# Substitutions in a nanobody against a Paracoccus SH3b domain-containing protein

The target was an SH3b domain-containing protein from Paracoccus, possibly a single domain of it: MRLPVLTFGLSMLLAAPAMAAPDPALPTLFDVSGVAADDRLNIRERPAAKAPVIGMLAPDARGVEVVARQNGWALVNTAERAGWVNARYLKPRPGIWADGALPPTLSCAGTEPFWSLRQVGDQLVYETPSSSRAMRRQTVLGEAAAQRPVRTVVAADGKGRMTAVIQPAQCSDGMSDRIYGLTAVLLFEQGEQASRMMTGCCRIAP

The starting nanobody, numbered sequentially along its chain, was: DVQLQASGGGSVQAGGSLRLSCVASQNITDFWYTGWYRQVPGSQRERVALIAGKKADYAGSVEGRFTISRDNAKNSIYLQMNNLKPEDSAVYYCRAFWFGSYWGQGTQVTVSS

A model of the two together, with the target as the first chain:
């Protein structure tokens, strides 16, 4: 007498849920993604879907600097004020804060007094209304034990050296409703002359 | 590349007025700051006025007589020059500070006695 034992094992292969990529350290650059070509990504006064619209990003906008995030919203600047975009429509751009380097598009400025700092090849160019000073970049340092967008830059010319400390912090230029994501402290040393310090904000969007 | 197109220079008698205009090829709100410089032949270019956001800065020799302003919708920076003096005669340049330092072509201002 044959006993039939029919055992059907149904193996359910459950796909592991895709792990979300960790949020990048801010500030950094993003590209608009997932917005239809005939539509726009609204910039809003507050981080809420029904908040007043104060600006827009094109569906193909690239290199959008995000300076803060809050509950799925990203803080950006539009014209001369800060506003919020839905972060689901932003894709982070990799490689902005490469080890031992500044972002190539990084620039800084202050308004009390007016000054600017920009990158030209291997030089940092410090400008005031009445002067321009090109200094050769000697060193770019990150934090020894942390992977944050903090950099110390040393540059020099025949007159002396400048050390710039650039770090994440909310920064106001004192003249607009923009919110920058980086502060700068510049220390100038010129032989026996008294050292000078300048402060300001930086941005990395072109 | 930023393009700056300056205009509005000309000849005027002392005490007269002129308005200079500078049109940028990009949104002027993207610049760190912008302004006007002037140059007399044989001298370096000197600051006349700067503007960033709502803050303006003037050379002492023009304060109270000149006004810098912007029109963001027209990508334009203006210099209203009142009570002009012969010593204001110069080539005037607009300048933008961004990822580079960009100059417009000059516009001649000539003030006669």
């Amino acid at each position: 007498m044959r006993l039939p034992v029919l055992t059907f094992g149904l193996s359910m292969l459950l796909a592991a849920p895709a792990m979300a990529a960790p949020d990048p350290a801010l500030p950094t650059l993003f590209d608009v993604s997932g917005v239809a070509a005939d539509d726009r990504l609204n910039i809003r006064e507050r981080p809420a879907a029904k908040a007043p619209v104060i600006g827009m990003l094109a569906p193909d906008a690239r290199g959008v600097e995000v300076v803060a995030r809050q509950n799925g919203w990203a803080l950006v600047n539009t014209a001369e004020r800060a506003g919020w975009v839905n972060a689901r429509y932003l894709k982070p751009r990799p490689g902005i804060w490469a080890d031992g380097a500044l972002p190539p598009t990084l620039s800084c400025a202050g308004t009390e007094p007016f000054w600017s700092l920009r990158q030209v090849g291997d030089q940092l160019v410090y400008e005031t209304p009445s002067s321009s000073r090109a200094m050769r970049r000697q060193t770019v340092l990150g934090e020894a034990a942390a992977q944050r967008p903090v950099r110390t830059v040393v540059a020099a010319d025949g007159k002396g050296r400048m050390t710039a400390v650039i770090q994440p912090a909310q920064c106001s230029d004192g003249m607009s409703d923009r919110i920058y994501g980086l502060t700068a402290v510049l220390l100038f040393e010129q032989g026996e002359q008294a050292s000078r310090m300048m402060t300001g904000c930086c941005r990395i969007a072109p | 590349d930023v393009q700056l197109q300056a205009s509005g220079g000309g000849s005027v008698q002392a005490g007269g007025s002129l308005r200079l205009s500078c049109v940028a090829s990009q949104n002027i709100t993207d610049f760190w700051y912008t302004g006007w410089y002037r140059q007399v032949p044989g001298s370096q270019r000197e600051r006349v006025a700067l503007i960033a956001g709502k803050k303006a800065d003037y050379a002492g020799s023009v304060e109270g007589r000149f006004t810098i302003s912007r029109d963001n919708a027209k990508n334009s920076i203006y210099l209203q020059m009142n009570n002009l003096k012969p010593e204001d005669s110069a080539v005037y340049y607009c300048r933008a500070f961004w990822f580079g330092s960009y100059w417009g072509q000059g516009t001649q201002v000539t003030v006669s006695s």

All structures and binding effects here were computed, and would need experiments to confirm them.

## Lys54Ala/Gly100Trp

Next to the starting sequence, the Lys54Ala/Gly100Trp variant was predicted to bind worse. Binder Lys54, in CDR2, had shared a backbone hydrogen bond with target Met175, which Ala54 only grazed. Alanine has the same backbone groups, so the loss may have reflected a change in loop shape. In CDR3, Trp100 added bulk but merely brushed target Arg118 and Val120. Neither substitution was kept.

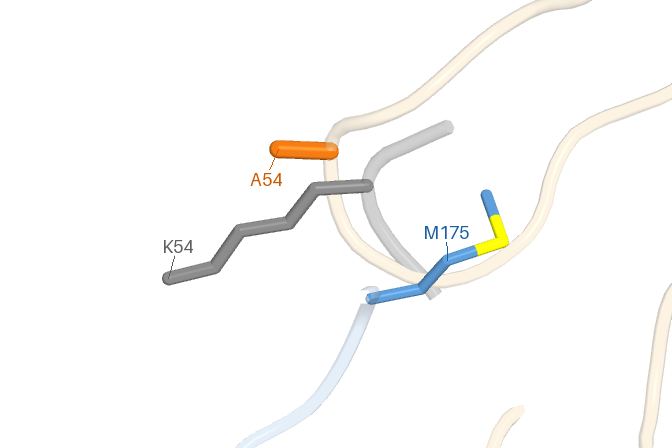
Lys54Ala beside target Met175, with the old side chain gray, the new one orange and the target blue. Dashes in these pictures mark polar contacts in a single prediction; the description keeps to bonds found in a majority of the models.

## Arg95Asn/Ser101Glu

With Arg95Asn/Ser101Glu in CDR3, the complex was expected to be less stable. Binder Arg95 had formed a salt bridge with target Glu127, whereas Asn95 found no lasting partner, and Glu101 placed a negative charge near that same carboxylate. Trading attraction for repulsion plausibly explained the result, although the two effects were not separated. The starting design remained the parent sequence.

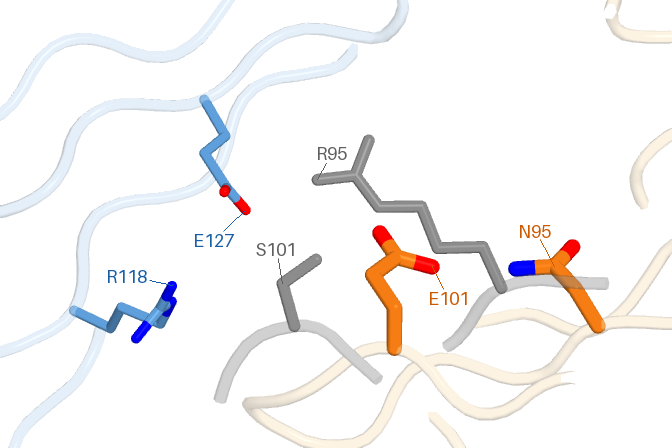
Ser101Glu and Arg95Asn with target Arg118 and Glu127.

## Asp30Glu/Trp32Phe/Lys55Ser

Applied to the parent sequence, Asp30Glu/Trp32Phe/Lys55Ser was predicted to favor binding, and the pose shifted. In CDR1, Trp32 had occupied a target patch made of Ser107, Cys108, Ala109, Tyr180, Cys202 and Arg203. The smaller Phe32 lay instead against target Ala109, Thr111, Phe114, Asp173 and Met175, while Phe99 of CDR3 took over the vacated patch.

The backbone hydrogen bond from binder position 30 switched from target Arg203 to Arg178, and Ser55 in CDR2 gave up the lysine's contacts with target Thr111 and Met175. Seating two phenyl rings on adjoining surfaces may have outweighed that loss, but no single substitution could be credited. All three were carried forward.

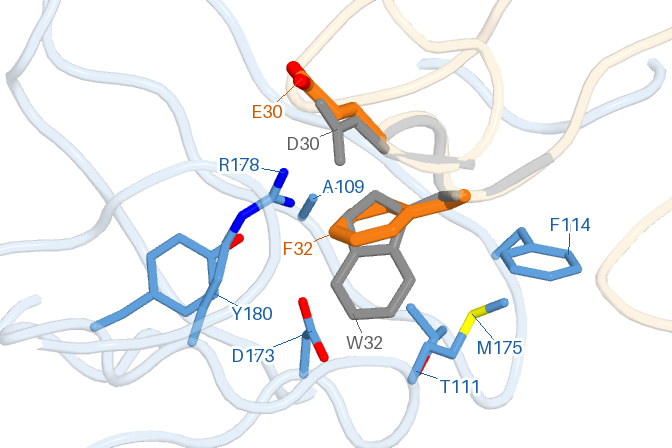
Trp32Phe and Asp30Glu, with the old binder laid onto the new pose, near target Ala109, Phe114, Met175 and Arg178.

## Thr29Arg/Glu30Tyr/Phe99Val

According to the prediction, Thr29Arg/Glu30Tyr/Phe99Val likely diminished binding greatly. No reliable pose emerged, so only the old contacts offered clues. In CDR1, Thr29 had hydrogen-bonded to target Glu80, and the Glu30 backbone to target Arg178. A short, branched valine probably could not cover the patch beneath binder Phe99, though the CDR1 substitutions may also have contributed. The variant was dropped.

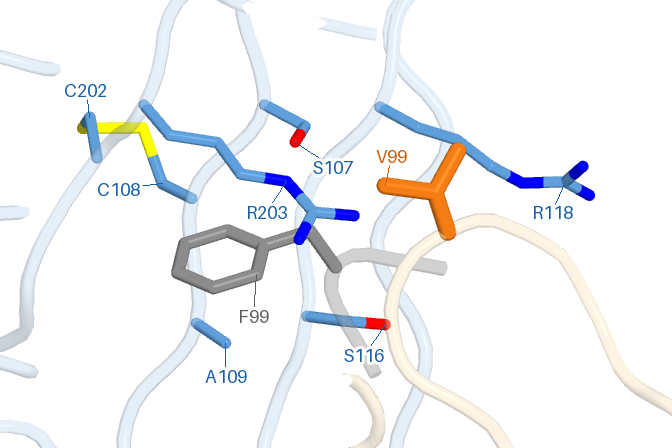
Phe99Val with target Ser107, Cys108, Ala109, Cys202 and Arg203.

## Ser101Gly

Computed binding placed Ser101Gly far below the parent sequence. The serine, in CDR3, had hydrogen-bonded to target Glu127, which glycine hardly reached. The pose also moved, and binder Phe32 lost its packing on target Phe114. Glycine allows a backbone more freedom, so a loosened CDR3 may have mattered beyond the missing bond. Serine was retained.

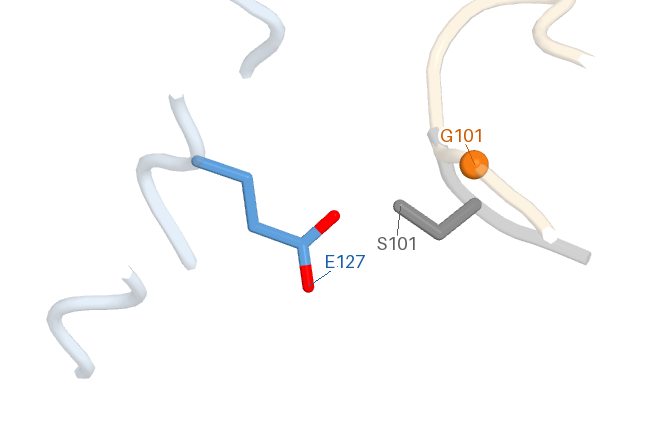
Ser101Gly beside target Glu127.

## Leu50Phe/Trp98Glu

Compared with the parent sequence, the Leu50Phe/Trp98Glu variant was predicted to bind far worse. In CDR2, Leu50 had rested on target Pro129, but Phe50 made no consistent contact. In CDR3, Glu98 replaced the tryptophan's packing against target Arg178 and Arg203 with salt bridges to both.

Salt bridges do not guarantee a gain, because charged groups must shed water to pair. That cost, or a poor fit of Phe50, might have been responsible, but the contacts alone did not explain so large a drop. Both substitutions were discarded.

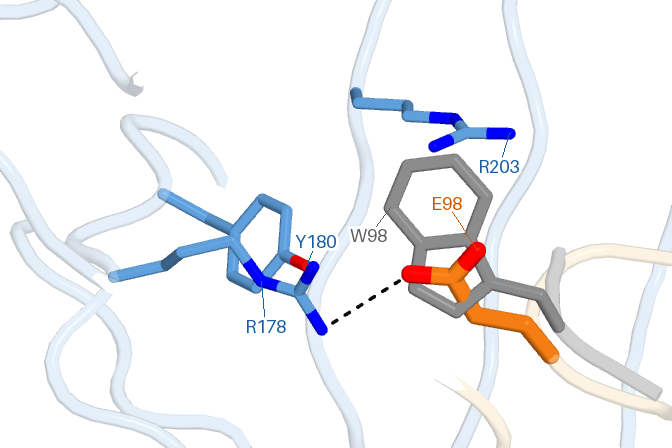
Trp98Glu with target Arg178, Tyr180 and Arg203.

## Ala52Ser/Phe97Tyr/Gly100Arg

Once the binder acquired Ala52Ser/Phe97Tyr/Gly100Arg, the modelled complex was much less stable, and its geometry was uncertain. Ala52 in CDR2 had contacted target Phe114, and Phe97 in CDR3 had lain against target Trp115 and Ser116. Both substitutions added hydroxyls at largely nonpolar contacts, while binder Arg100 put a long cation where glycine had skimmed target Ser116, Arg118 and Glu127. Any of these could have spoiled the fit, and none was kept.

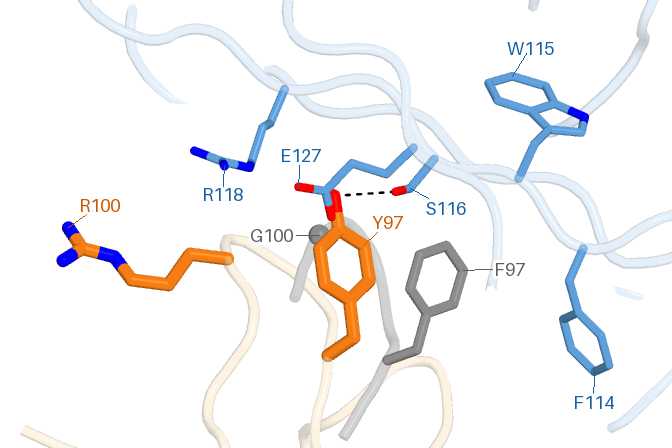
Phe97Tyr and Gly100Arg with target Phe114, Trp115, Ser116, Arg118 and Glu127.

## Tyr33Leu

Introduced into the parent sequence, Tyr33Leu was predicted to be roughly neutral for binding. Leucine met target Phe114 and Pro129 as tyrosine had, suggesting that this CDR1 position needed hydrophobic surface more than a ring or hydroxyl. Elsewhere, binder Phe97 gained contacts while binder Phe32 lost some, perhaps in balance. The parent sequence kept Tyr33.

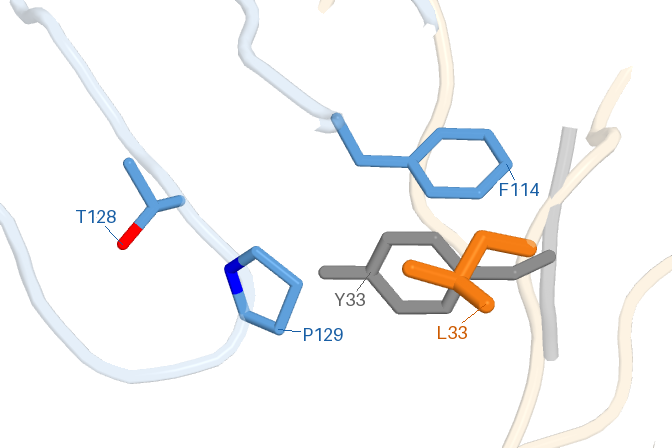
Tyr33Leu with target Phe114, Thr128 and Pro129.

## Trp98Ser

Judging from the model, Trp98Ser likely enhanced binding. The CDR3 tryptophan had leaned on target Arg178 and Arg203, whereas serine made only glancing contact with target Ala109, Trp115, Ser116 and Arg203. Binder Phe97 gained packing against target Glu127, and binder Glu30 lost its backbone bond to target Arg178. The contacts gave no clear explanation, though removing bulk may have let CDR3 settle more comfortably. This variant became the parent sequence.

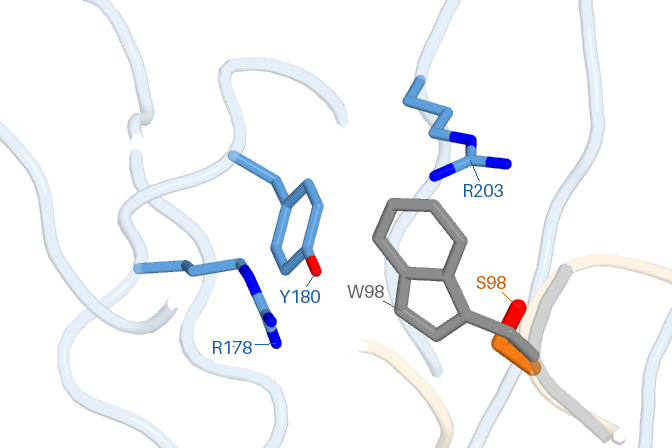
Trp98Ser with target Arg178, Tyr180 and Arg203.

## Phe32Trp/Ser98Tyr/Phe99Tyr

In predicted binding, Phe32Trp/Ser98Tyr/Phe99Tyr fell far below the parent sequence. The pose shifted, and the contacts again resembled those of the starting design. Binder Trp32 reclaimed the patch around target Ser107, Tyr99 moved out to target Thr105 and Pro206, and Tyr98 reached target Arg203 and Pro206. Binder Arg95 lost its hydrogen bonds to the backbone of target Thr128 and Pro129.

This suggested that a tryptophan at binder position 32 competed with residue 99 for one site and promoted a poorer arrangement. The variant was set aside.

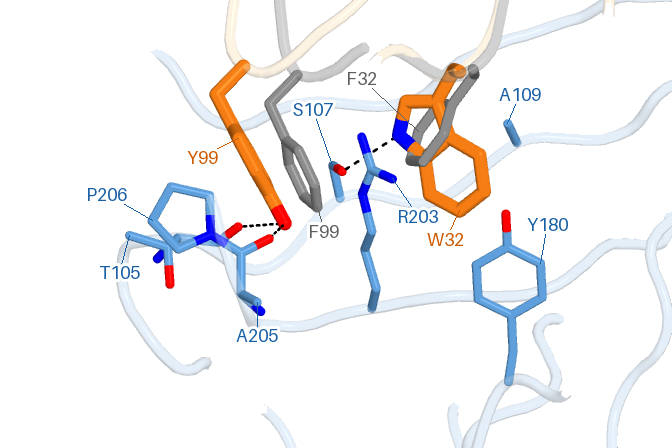
Phe99Tyr and Phe32Trp, with the old binder laid onto the new pose, near target Thr105, Ser107, Tyr180, Arg203 and Pro206.

## Thr29Tyr/Tyr33Phe

Next to the parent sequence, the Thr29Tyr/Tyr33Phe variant was expected to bind better. In CDR1, Tyr29 still packed against target Glu80, although without the threonine's hydrogen bond, and Phe33 preserved the contacts with target Phe114 and Pro129. A broader face over the glutamate, or one less hydroxyl beside a nonpolar surface, might have helped, but the contacts did not settle the matter. Both substitutions were carried forward.

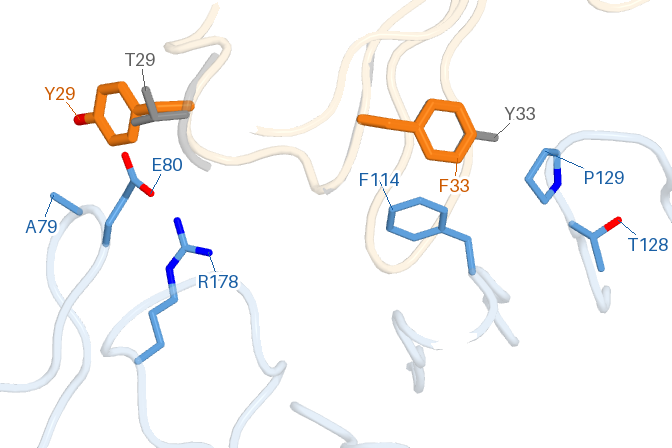
Tyr33Phe and Thr29Tyr with target Ala79, Glu80, Phe114 and Pro129.

## Tyr29Trp/Gly100Leu/Ser101Leu

With Tyr29Trp/Gly100Leu/Ser101Leu, the complex was predicted to be far less stable, and the binder could not be placed reliably. Binder Tyr29 had rested on target Glu80, while Gly100 and Ser101 in CDR3 had only brushed the area around target Arg118 and Glu127. Light contact need not mean spare room, and enlarging all three residues may have crowded the interface. The parent sequence was unchanged.

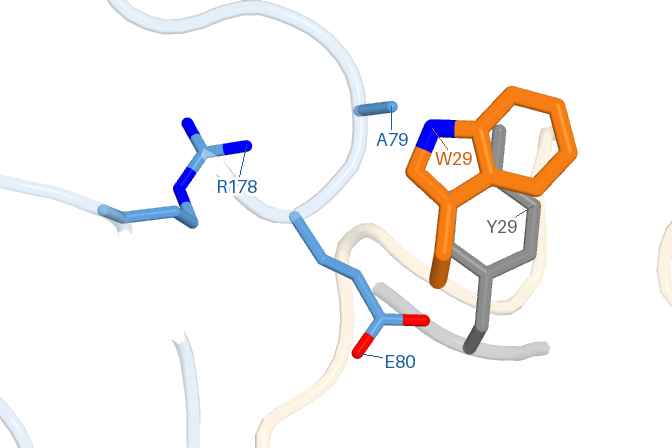
Tyr29Trp with target Ala79, Glu80 and Arg178.

## Phe99Leu

Applied alone to the parent sequence, Phe99Leu strongly disfavored binding in the prediction and left no trustworthy pose. The CDR3 phenylalanine had covered target Ser107, Cys108, Ala109, Tyr180, Cys202 and Arg203. Since leucine is also hydrophobic, this patch apparently needed the size and flatness of the ring. Phe99 stayed.

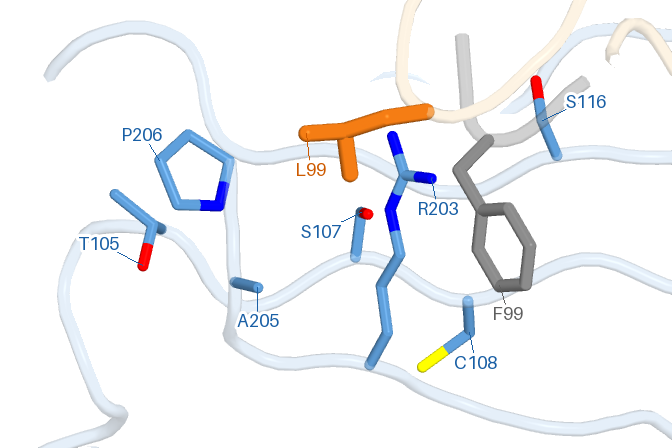
Phe99Leu, with the variant laid onto the earlier design's pose, near target Ser107, Cys108 and Arg203.

## Phe33Ser/Arg95Gln/Phe99Asp

By the model's estimate, Phe33Ser/Arg95Gln/Phe99Asp likely weakened binding severely. No dependable structure was obtained. Binder Ser33 lacked the ring that had met target Phe114 and Pro129, Gln95 lacked the charge that had paired with target Glu127, and Asp99 offered a small anion to the patch around target Ser107. Several anchors were presumably lost together, and the variant was not kept.

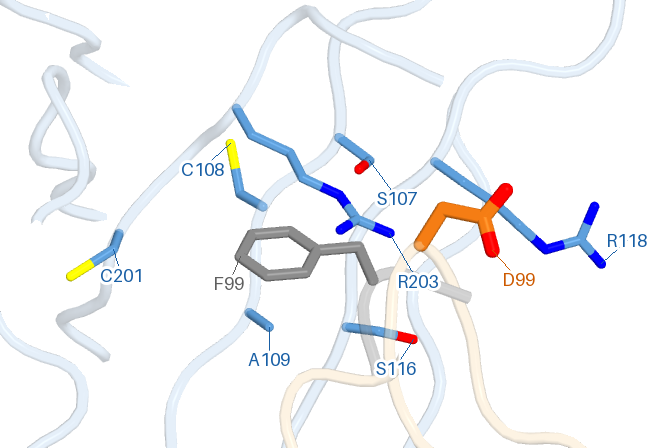
Phe99Asp with target Ser107, Cys108, Ala109 and Arg203.

## Phe32Leu/Ser101Thr

The binding calculation placed Phe32Leu/Ser101Thr below the parent sequence. In CDR1, Leu32 held on to target Thr111 and Phe114 but lost the ring's contacts with target Ala109, Asp173 and Met175. In CDR3, Thr101 packed against target Glu127, which serine had only grazed in this parent. Reduced coverage by the leucine was a plausible cause, though it was not tested alone. Neither substitution was adopted.

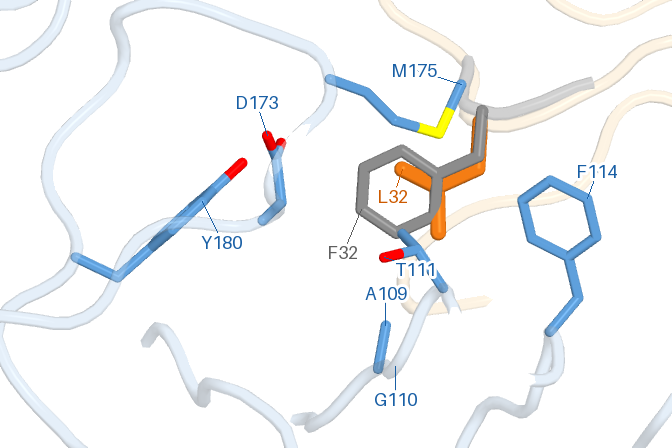
Phe32Leu with target Ala109, Thr111, Phe114, Asp173 and Met175.

## The final design and what the target favored

The best design was the Thr29Tyr/Asp30Glu/Trp32Phe/Tyr33Phe/Lys55Ser/Trp98Ser variant of the starting nanobody. It was predicted to bind far better than the start, with a confidently modelled interface.

Its sequence was: DVQLQASGGGSVQAGGSLRLSCVASQNIYEFFFTGWYRQVPGSQRERVALIAGKSADYAGSVEGRFTISRDNAKNSIYLQMNNLKPEDSAVYYCRAFSFGSYWGQGTQVTVSS

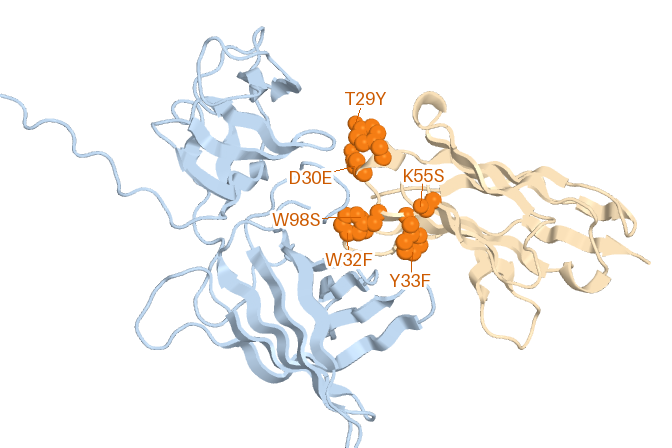
The whole final complex, with the target pale blue, the binder pale orange and the side chains that differ from the start as orange spheres.

The predictions favored a binder that laid phenyl rings across neighboring target surfaces. The clearest case was binder Phe99 on the patch around target Ser107, Tyr180 and Arg203, where even leucine fell far short. Binder Phe32 spanned target Ala109, Thr111, Phe114, Asp173 and Met175, and binder Phe97 lay along target Phe114, Trp115, Ser116, Glu127 and Thr128. A hydrophobic residue at binder position 33 covered target Phe114 and Pro129, with binder Ala52 also against target Phe114 and binder Tyr29 against target Glu80.

The favored polar contacts came from binder Arg95, which paired with target Glu127 and hydrogen-bonded to the backbone of target Thr128 and Pro129, and from framework Tyr37, which also bonded to that proline's backbone. Small residues suited the rest of the CDR3 tip, with serine at 98, glycine at 100 and serine at 101.

The predictions argued directly against leucine at binder position 99 and glycine at 101. With less certainty, because these substitutions came in combinations, they also argued against tryptophan or leucine at 32, loss of the positive charge at 95, glutamate at 98 or 101, and bulky side chains at 100 and 101.